Student: The target is a MerR family transcriptional regulator from Mycobacteriaceae: MSEYRLEDLARISGVSARNIRAYRERGLLDSPRRVGRSAYYGERHLAQLTAISQLLAKGFNSAHIAEFFAGLRSGKDLSEASGSTRRTGADQTHRRST

The starting antibody Fv is: VH: EVKLLESGPGLVQPSQTLSLTCTVSGFSLTSYGVSWVRQPPGKGLEWIAAIWLNGSTDYNSALKSRLSINRDTSKSQVFLKMNSLQTEDTAIYFCTRILLVSPLGYWGPGTMVTVSS VL: DIQMTQSPPSLSASLGDKVTITCQASQDIGKNLAWYQQKPGKAPRQLIRYASTLSLGTPSRFSGSGSGRDFSFSISNVASEDIASYYCLQLNFLYTFGAGTKLEIK

Predicted complex (target, then binder):
């Protein structure tokens, strides 16, 4: 089982520990598994960091990335309600009523 | 209303350079990326290039040496150039909007490019 | 580059049938996969994104499933308006379409 402490995740991903913490605080990175006061990250987090880095390099911001990840988790988006309004792209903030 | 419209020369000769324009309306090119996709007659879809929100570009690796994509955000236009055309480059060329949460959701009608002597 | 293997290349179905199309990615792409419908002479239309999320206006008889490398797309209760070609698109590293599946109605 491949699990990483923050500094190992940073080394493997090439993303600074400071940026990893910032992404976690912004809700872009899933919560780690916790054992006492220790936090452990897995392959899921590494994949998320790779995606975040690629999207930022294309000019997407944190709001775009957060909406994208939320959509991947959901699976019940735009076909469910006749009143849904969707805006798309880099400057679009998806209107979340919740 | 989001719209994309391709324009190009229609008929070109082998070895020439293809120049295509995608004119967009209803969105800003600094807020959305644009991609080019082609389809040879009777064949499948092939992604060929993208220009992202910040102007960075990506290309299909098999075509990269012959392609360039640029834009003029003030005119709402994206440009595709393809050098050293061959008959195998005959296709309908579409431009399409990149939406992160629904990529390639809006498409132009496409423009036919025929590469023939 | 990520390759997408889509099958079958063609299908023939009767009205009311259920049909299934598959795509396999050459590497793990998570749920970064979309499905498109293209009717003759028209631009493609996105039906499904995130492997399973119906795009706006997609009838509920369309469905998608899968994660990682193996993905399926199904049409239940096939209708005459479903005559089209269908494509998967991977979005994880650059973009790659599957080769397509042509659906015909008997």
């Amino acid at each position: 089982m491949s699990e990483y402490r923050l500094e190992d995740l940073a080394r493997i991903s090439g993303v600074s520990a400071r940026n990893i913490r910032a992404y976690r605080e912004r809700g872009l990175l899933d919560s780690p598994r916790r054992v006492g006061r220790s936090a452990y990250y897995g392959e899921r987090h590494l994949a998320q960091l790779t995606a975040i880095s690629q999207l930022l390099a294309k000019g997407f911001n944190s709001a775009h990335i957060a909406e994208f990840f939320a959509g991947l988790r959901s699976g019940k988006d735009l076909s469910e309600a006749s009143g849904s309004t969707r805006r798309t792209g880099a400057d679009q903030t998806h209107r979340r009523s919740t | 209303e989001v719209k994309l419209l391709e324009s190009g020369p229609g008929l070109v000769q082998p070895s020439q350079t293809l120049s295509l324009t995608c004119t967009v309306s209803g969105f800003s090119l600094t807020s959305y990326g644009v991609s080019w996709v082609r389809q040879p007659p009777g064949k499948g879809l092939e992604w060929i290039a993208a220009i992202w929100l910040n102007g960075s570009t990506d290309y299909n690796s098999a075509l990269k040496s012959r392609l360039s994509i640029n834009r003029d955000t003030s005119k709402s236009q994206v440009f595709l150039k393809m050098n050293s055309l061959q008959t195998e480059d005959t296709a309908i060329y579409f431009c399409t909007r990149i939406l992160l949460v629904s990529p390639l959701g809006y498409w132009g009608p496409g423009t036919m490019v025929t590469v023939s002597s | 580059d990520i390759q997408m293997t889509q099958s079958p290349p063609s299908l023939s179905a009767s009205l009311g049938d259920k049909v299934t199309i598959t795509c396999q990615a050459s590497q793990d792409i998570g749920k970064n996969l979309a499905w498109y419908q293209q009717k003759p002479g028209k631009a493609p239309r996105q039906l499904i994104r995130y492997a399973s999320t119906l795009s706006l206006g997609t009838p509920s008889r369309f469905s998608g499933s899968g994660s990682g490398r193996d993905f399926s797309f199904s049409i239940s209760n096939v209708a005459s308006e479903d005559i089209a070609s269908y494509y998967c698109l991977q979005l994880n590293f650059l973009y790659t379409f599957g080769a397509g599946t042509k659906l015909e109605i008997k």

How does it sit on the target?

Tutor: All structures and binding outcomes here are computed, not measured. Numbering runs sequentially along each chain.

In CDR-H2, VH Trp52, Leu53 and Asn54 gather around target Lys58, Gly59 and Phe60, where a helix gives way to a loop. Backbone hydrogen bonds hold target Lys58, which also forms a salt bridge with VH Asp58. In CDR-H3, VH Leu100 rests against target Leu55, Phe60, His64 and Phe68, while VH Val101 meets target Glu67 and Phe68. VL Tyr50, in CDR-L2, lies across target Phe68, Gly71 and Leu72.

Student: What does VH S31Y+L99I do?

Tutor: It is expected to reduce affinity. Neither original residue, in CDR-H1 and CDR-H3 respectively, touches the target steadily, and the candidate cannot be placed reliably, so contacts don't explain the loss. The starting design remains our baseline.

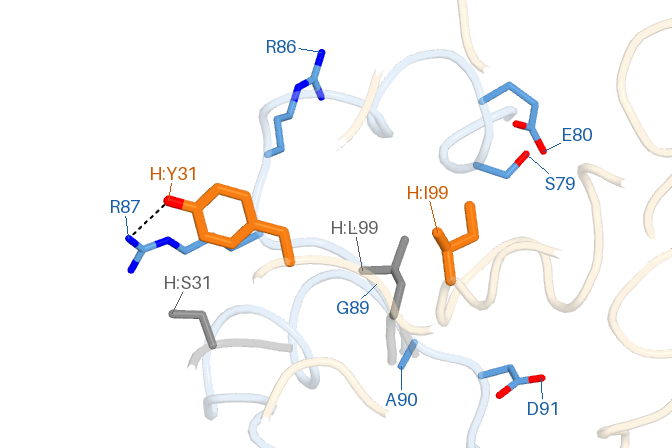
VH S31Y+L99I with target residues including Glu80, Arg86 and Arg87; old side chains are gray, new ones orange and target residues blue. Throughout, dashed lines are the polar contacts of just the one model drawn; the discussion ignores those that don't recur across predictions.

Student: And VL N32T+S55V?

Tutor: This candidate is expected to be a stronger binder and becomes the baseline. In CDR-L1, VL Thr32 only grazes target Phe68 and Leu72, as asparagine does, and VL position 55 in CDR-L2 has no lasting contact either way. The binder shifts, but these contacts offer no clear reason for the gain.

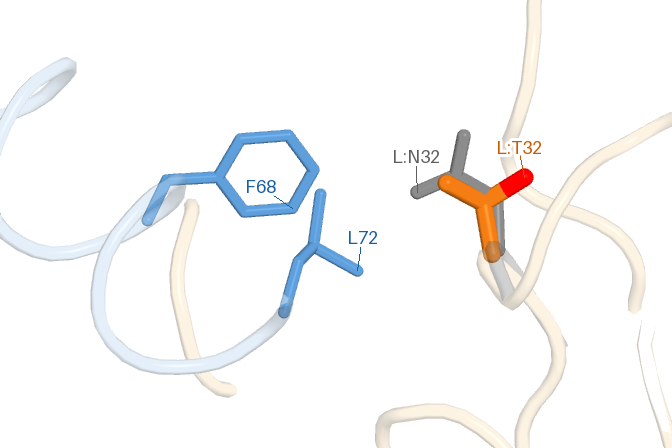
VL N32T beside target Phe68 and Leu72, with the old binder overlaid on the new pose.

Student: What about VL I29V?

Tutor: Predicted affinity is about the same, so the baseline stays. Shortening this CDR-L1 side chain shifts the pose and takes it from no steady contact to brushing target Thr98, probably too lightly to matter.

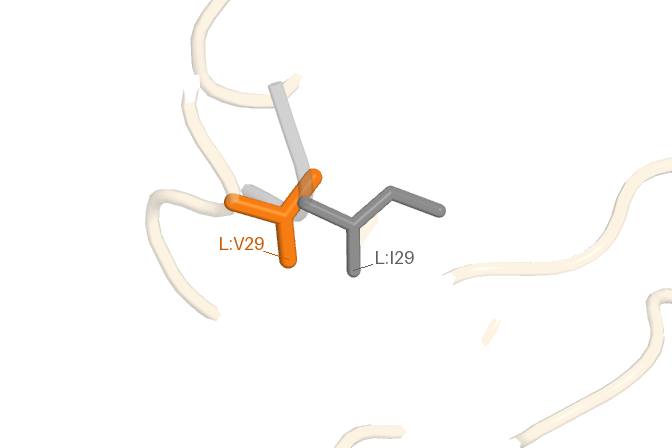
VL I29V, with no target residue near enough to draw.

Student: How does VH W52Y with VL S52L fare?

Tutor: It is expected to leave affinity essentially unchanged, and neither substitution is kept. VH Tyr52 retains tryptophan's contact with target Lys58 but loses Phe60, and in the shifted pose VH Leu53 loses its backbone hydrogen bond. In CDR-L2, VL Leu52 settles against target Gly75, where serine only skims Gly75 and Leu78. Gains and losses may cancel.

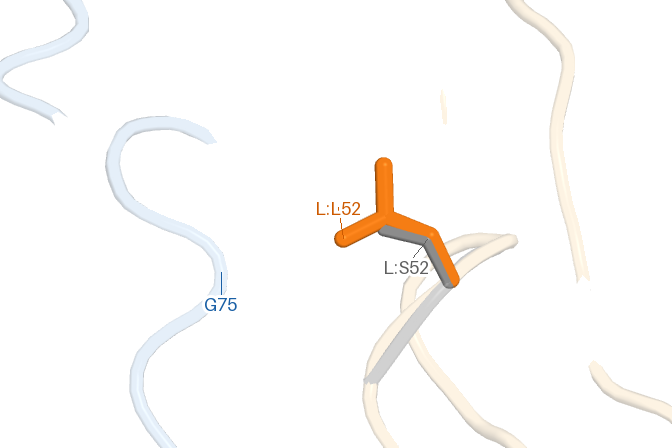
VL S52L beside target Gly75, with the old binder overlaid on the new pose.

Student: And VH D58K with VL Y50R?

Tutor: That is expected to be a far weaker binder, with no dependable pose, and it is dropped. In the baseline, VH Asp58 is just within reach of target Lys58, so a lysine could bring like charges together. VL Arg50 replaces an aromatic ring with a charged group at the nonpolar patch of target Phe68, Gly71 and Leu72. Either could be responsible.

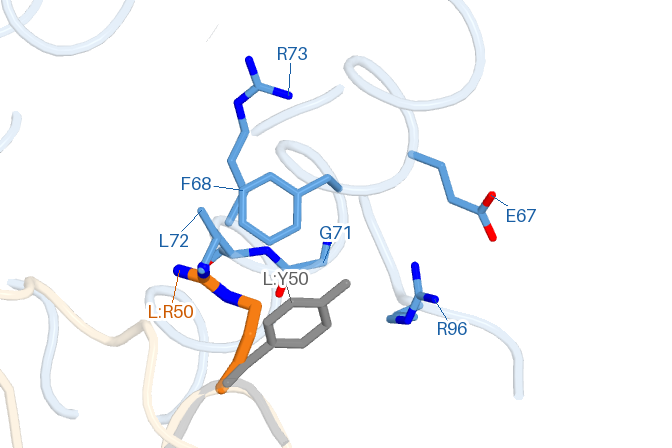
VL Y50R overlaid on the earlier pose, with target residues including Phe68, Gly71 and Leu72.

Student: What happens with VL K31M?

Tutor: It is expected to enhance affinity and is carried forward. Lysine at this CDR-L1 position lies against target Gly75 and Lys76; methionine keeps both and adds Leu72. As the pose adjusts, the backbone of framework residue VL Gly66 gains a hydrogen bond to target Ser79. The likely benefit is removing a positive charge beside target Lys76 while extending nonpolar contact.

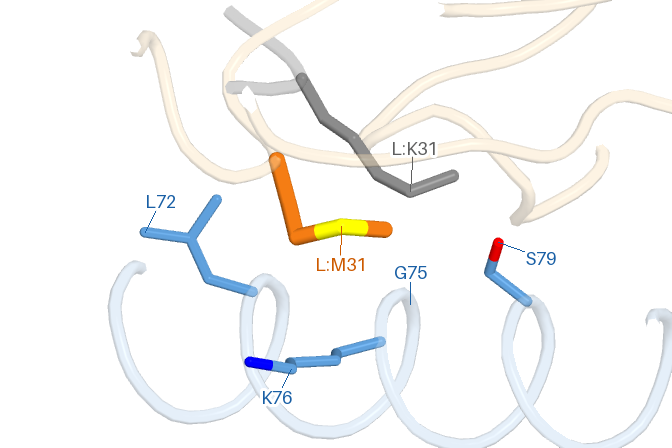
VL K31M with target Leu72, Gly75, Lys76 and Ser79.

Student: What about VL T53I+L91F?

Tutor: A stronger binder is expected, and both substitutions join the baseline. In CDR-L2, threonine's glancing contact with target Gly75 and Leu78 becomes isoleucine packing against Ser74 and Gly75. In CDR-L3, VL Phe91 reaches target Phe68, whereas leucine has no steady partner. The pose moves too: VL Thr32 trades target Leu72 for Phe68, and VL Tyr50 hydrogen-bonds to that phenylalanine's backbone. Fuller nonpolar coverage may help, though neither substitution can be credited alone.

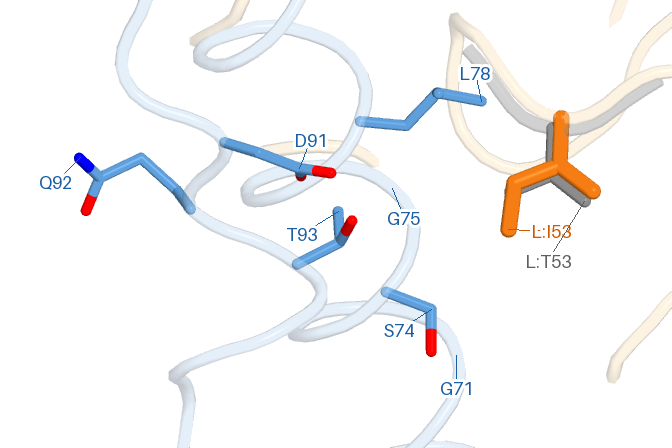
VL T53I with target residues including Ser74, Gly75 and Leu78.

Student: And VH L100M+S102P?

Tutor: Expected affinity hardly moves, so this CDR-H3 pair is left out. Compared with leucine, VH Met100 gives up target Leu55 for Glu67 while keeping Phe60, His64 and Phe68. VH position 102 has no steady contact before or after. With the pose shifting, VH Leu53 regains a backbone hydrogen bond to target Lys58 and VL Tyr50 loses its bond to target Phe68, perhaps an even trade.

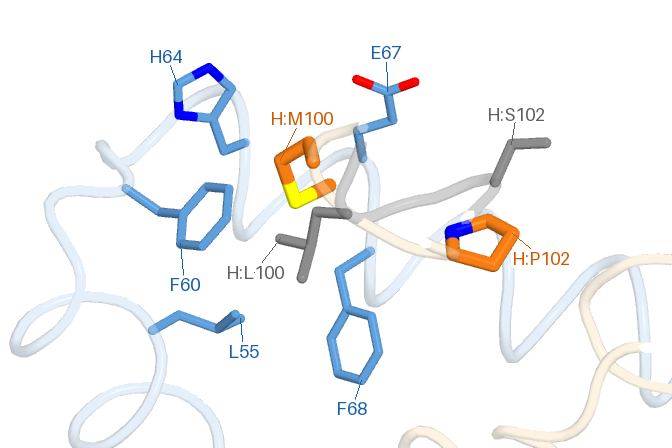
VH L100M+S102P with target Leu55, Phe60, His64, Glu67 and Phe68.

Student: How about VH V101L with VL L94F?

Tutor: The pair is expected to reduce affinity sharply and is discarded. VH Val101 sits against target Glu67 and Phe68, while VL Leu94 in CDR-L3 makes no regular contact. Extra bulk might crowd the target helix or disturb the binder's loops, but without a trustworthy pose that is conjecture.

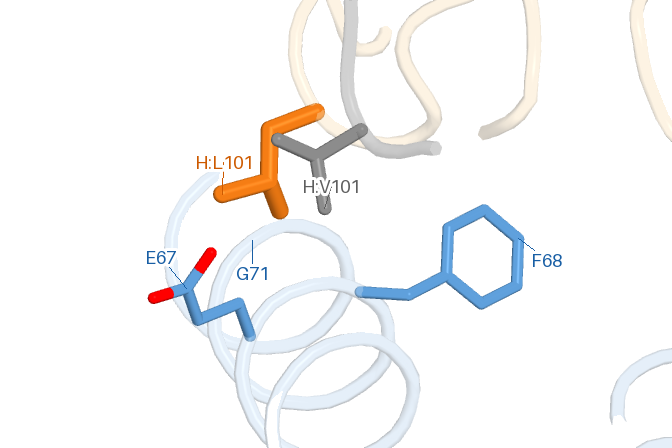
VH V101L with target Glu67, Phe68 and Gly71.

Student: What does VH L100M with VL Y95F give?

Tutor: This combination is expected to enhance affinity and becomes the baseline. VH Met100 keeps leucine's contacts with target Leu55, Phe60 and Phe68 but releases His64. VL position 95, in CDR-L3, makes no steady contact with or without its hydroxyl.

Elsewhere, VH Leu53 recovers its backbone bond to target Lys58, VH Leu99 meets target Phe60, and VL Phe93 meets target Ala51. Meanwhile, target Phe68 loses its packing with VH Val101 and VL Phe91 and its hydrogen bond from VL Tyr50. The loops may fit better overall, but methionine brings no gain alongside VH S102P, so it cannot simply take the credit.

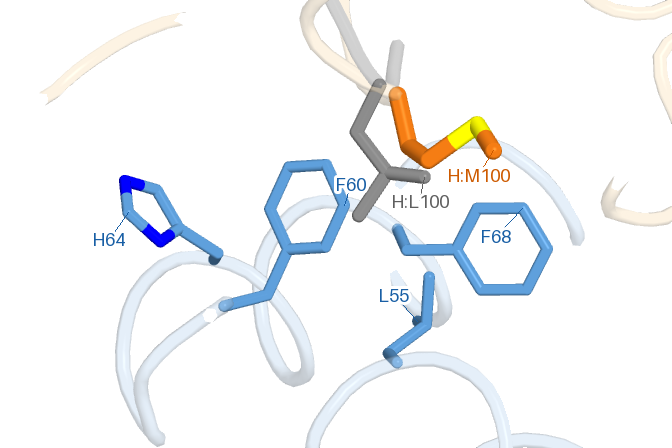
VH L100M with target Leu55, Phe60, His64 and Phe68.

Student: And VL Y50W?

Tutor: It is expected to be a much weaker binder, so tyrosine stays. Tyrosine covers target Phe68, Gly71 and Leu72, whereas tryptophan yields no reliable placement. Glycine lets a ring approach the helix closely, and the larger indole may not fit that space.

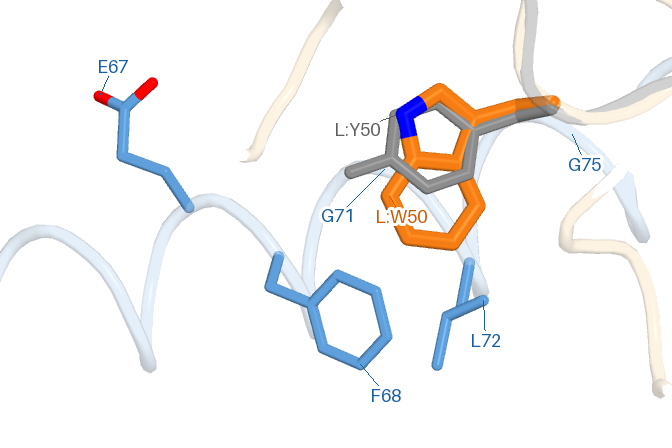
VL Y50W overlaid on the earlier pose, with target residues including Phe68, Gly71 and Leu72.

Student: What about VH N54Q?

Tutor: This substitution is expected to reduce affinity greatly and is not kept. VH Asn54 hydrogen-bonds to the backbone of target Ala57, pairs backbone to backbone with Lys58, and nestles against Lys58 and Gly59. Glutamine gives no convincing pose. It has the same amide on a longer arm, suggesting that exact reach matters here.

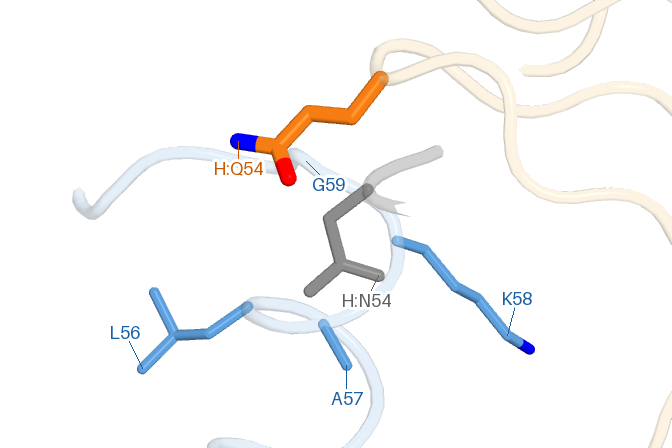
VH N54Q with target Leu56, Ala57, Lys58 and Gly59.

Student: How does VH L99P with VL I53V do?

Tutor: A weaker binder is expected, and the baseline holds. Proline loses leucine's contacts with target Phe60 and His64, although VH Val101 takes them up. VL Val53 keeps target Ser74 but exchanges Gly75 for Leu78. The VH Asp58 salt bridge also goes, and VL Phe93 leaves target Ala51 and Gln54. Proline may reshape CDR-H3, but its effect cannot be separated from valine's.

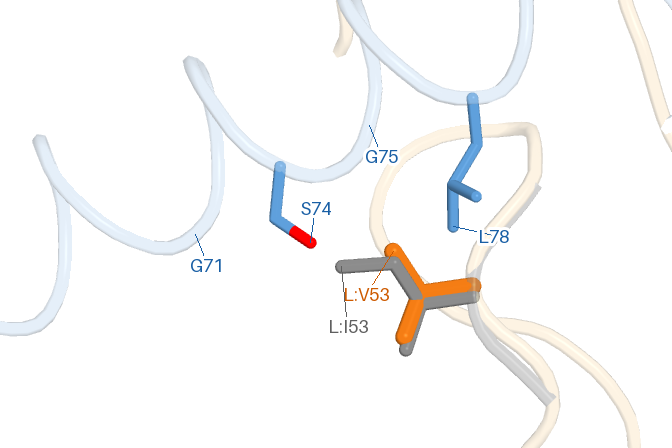
VL I53V with target Gly71, Ser74, Gly75 and Leu78.

Student: And VH L53F+D58H?

Tutor: Together they are expected to reduce affinity severely, so neither is adopted. VH Leu53 bonds to the backbone of target Lys58 and touches Gly59 and Phe60, while VH Asp58 pairs with that lysine's charge. The candidate's placement is uncertain, but histidine removes the negative charge and phenylalanine could crowd the target loop.

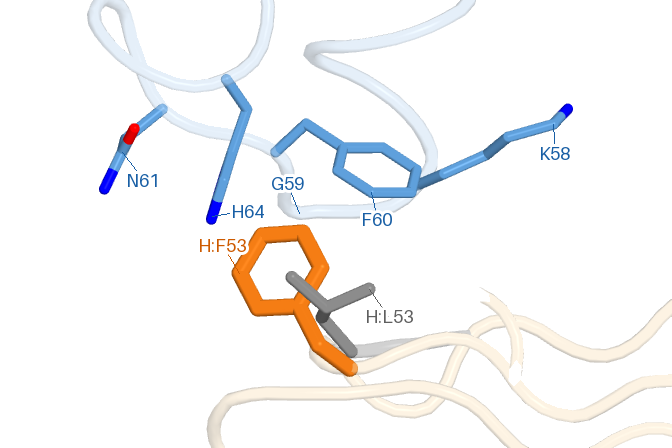
VH L53F overlaid on the earlier pose, with target residues including Lys58, Gly59 and Phe60.

Student: What about VL Y50N+F91L?

Tutor: This candidate is expected to be a far weaker binder and is set aside. No credible pose emerges. Small, polar asparagine probably cannot cover target Phe68, Gly71 and Leu72 as tyrosine does. VL Phe91 only brushes target Phe68 in the baseline, making the lost tyrosine the likelier cause, though not an isolated one.

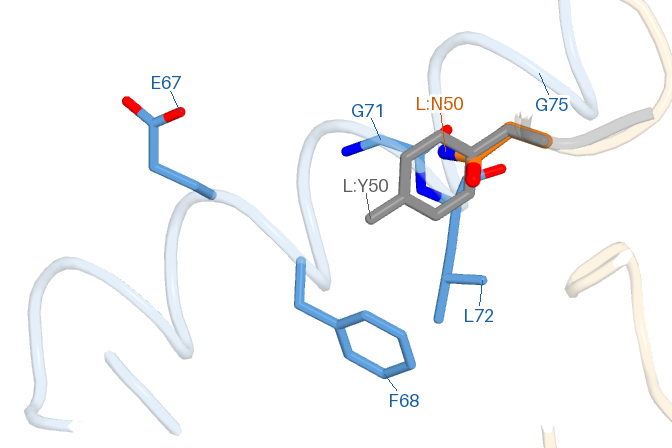
VL Y50N overlaid on the earlier pose, with target residues including Phe68, Gly71 and Leu72.

Student: Which design comes out best?

Tutor: The one carrying VH L100M and VL K31M+N32T+T53I+S55V+L91F+Y95F. It has a confidently modelled interface and is expected to be a far stronger binder than the start.

Its sequence is: VH: EVKLLESGPGLVQPSQTLSLTCTVSGFSLTSYGVSWVRQPPGKGLEWIAAIWLNGSTDYNSALKSRLSINRDTSKSQVFLKMNSLQTEDTAIYFCTRILMVSPLGYWGPGTMVTVSS VL: DIQMTQSPPSLSASLGDKVTITCQASQDIGMTLAWYQQKPGKAPRQLIRYASILVLGTPSRFSGSGSGRDFSFSISNVASEDIASYYCLQFNFLFTFGAGTKLEIK

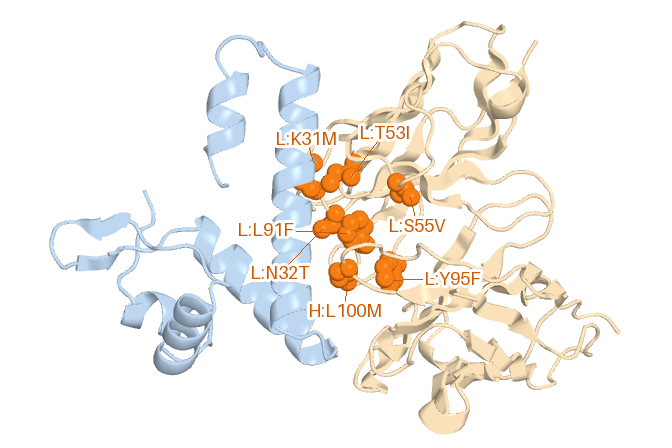
The final complex, with the target pale blue, the binder pale orange and side chains that differ from the start as orange spheres.

Student: So what does this target want from a binder?

Tutor: The predictions favor a precise polar anchor beside a broad nonpolar surface. Around target Ala57 to Phe60, that means the short amide of VH Asn54 and a negative charge at VH Asp58, supported by VH Trp52 and Leu53. The patch including target Leu55, Phe60 and Phe68 suits nonpolar side chains such as VH Leu99, VH Met100 and VL Phe93, with compact VH Val101 alongside. Further along, VL Tyr50 supplies the preferred ring over target Gly71, uncharged VL Met31 is favored over lysine near target Lys76, and VL Ile53 covers target Ser74 and Gly75.

They argue most directly against lengthening VH Asn54 or enlarging VL Tyr50. Paired substitutions also caution, less conclusively, against charged or small polar replacements for VL Tyr50, losing the acid at VH Asp58, proline at VH position 99, and more bulk at VH positions 53 and 101.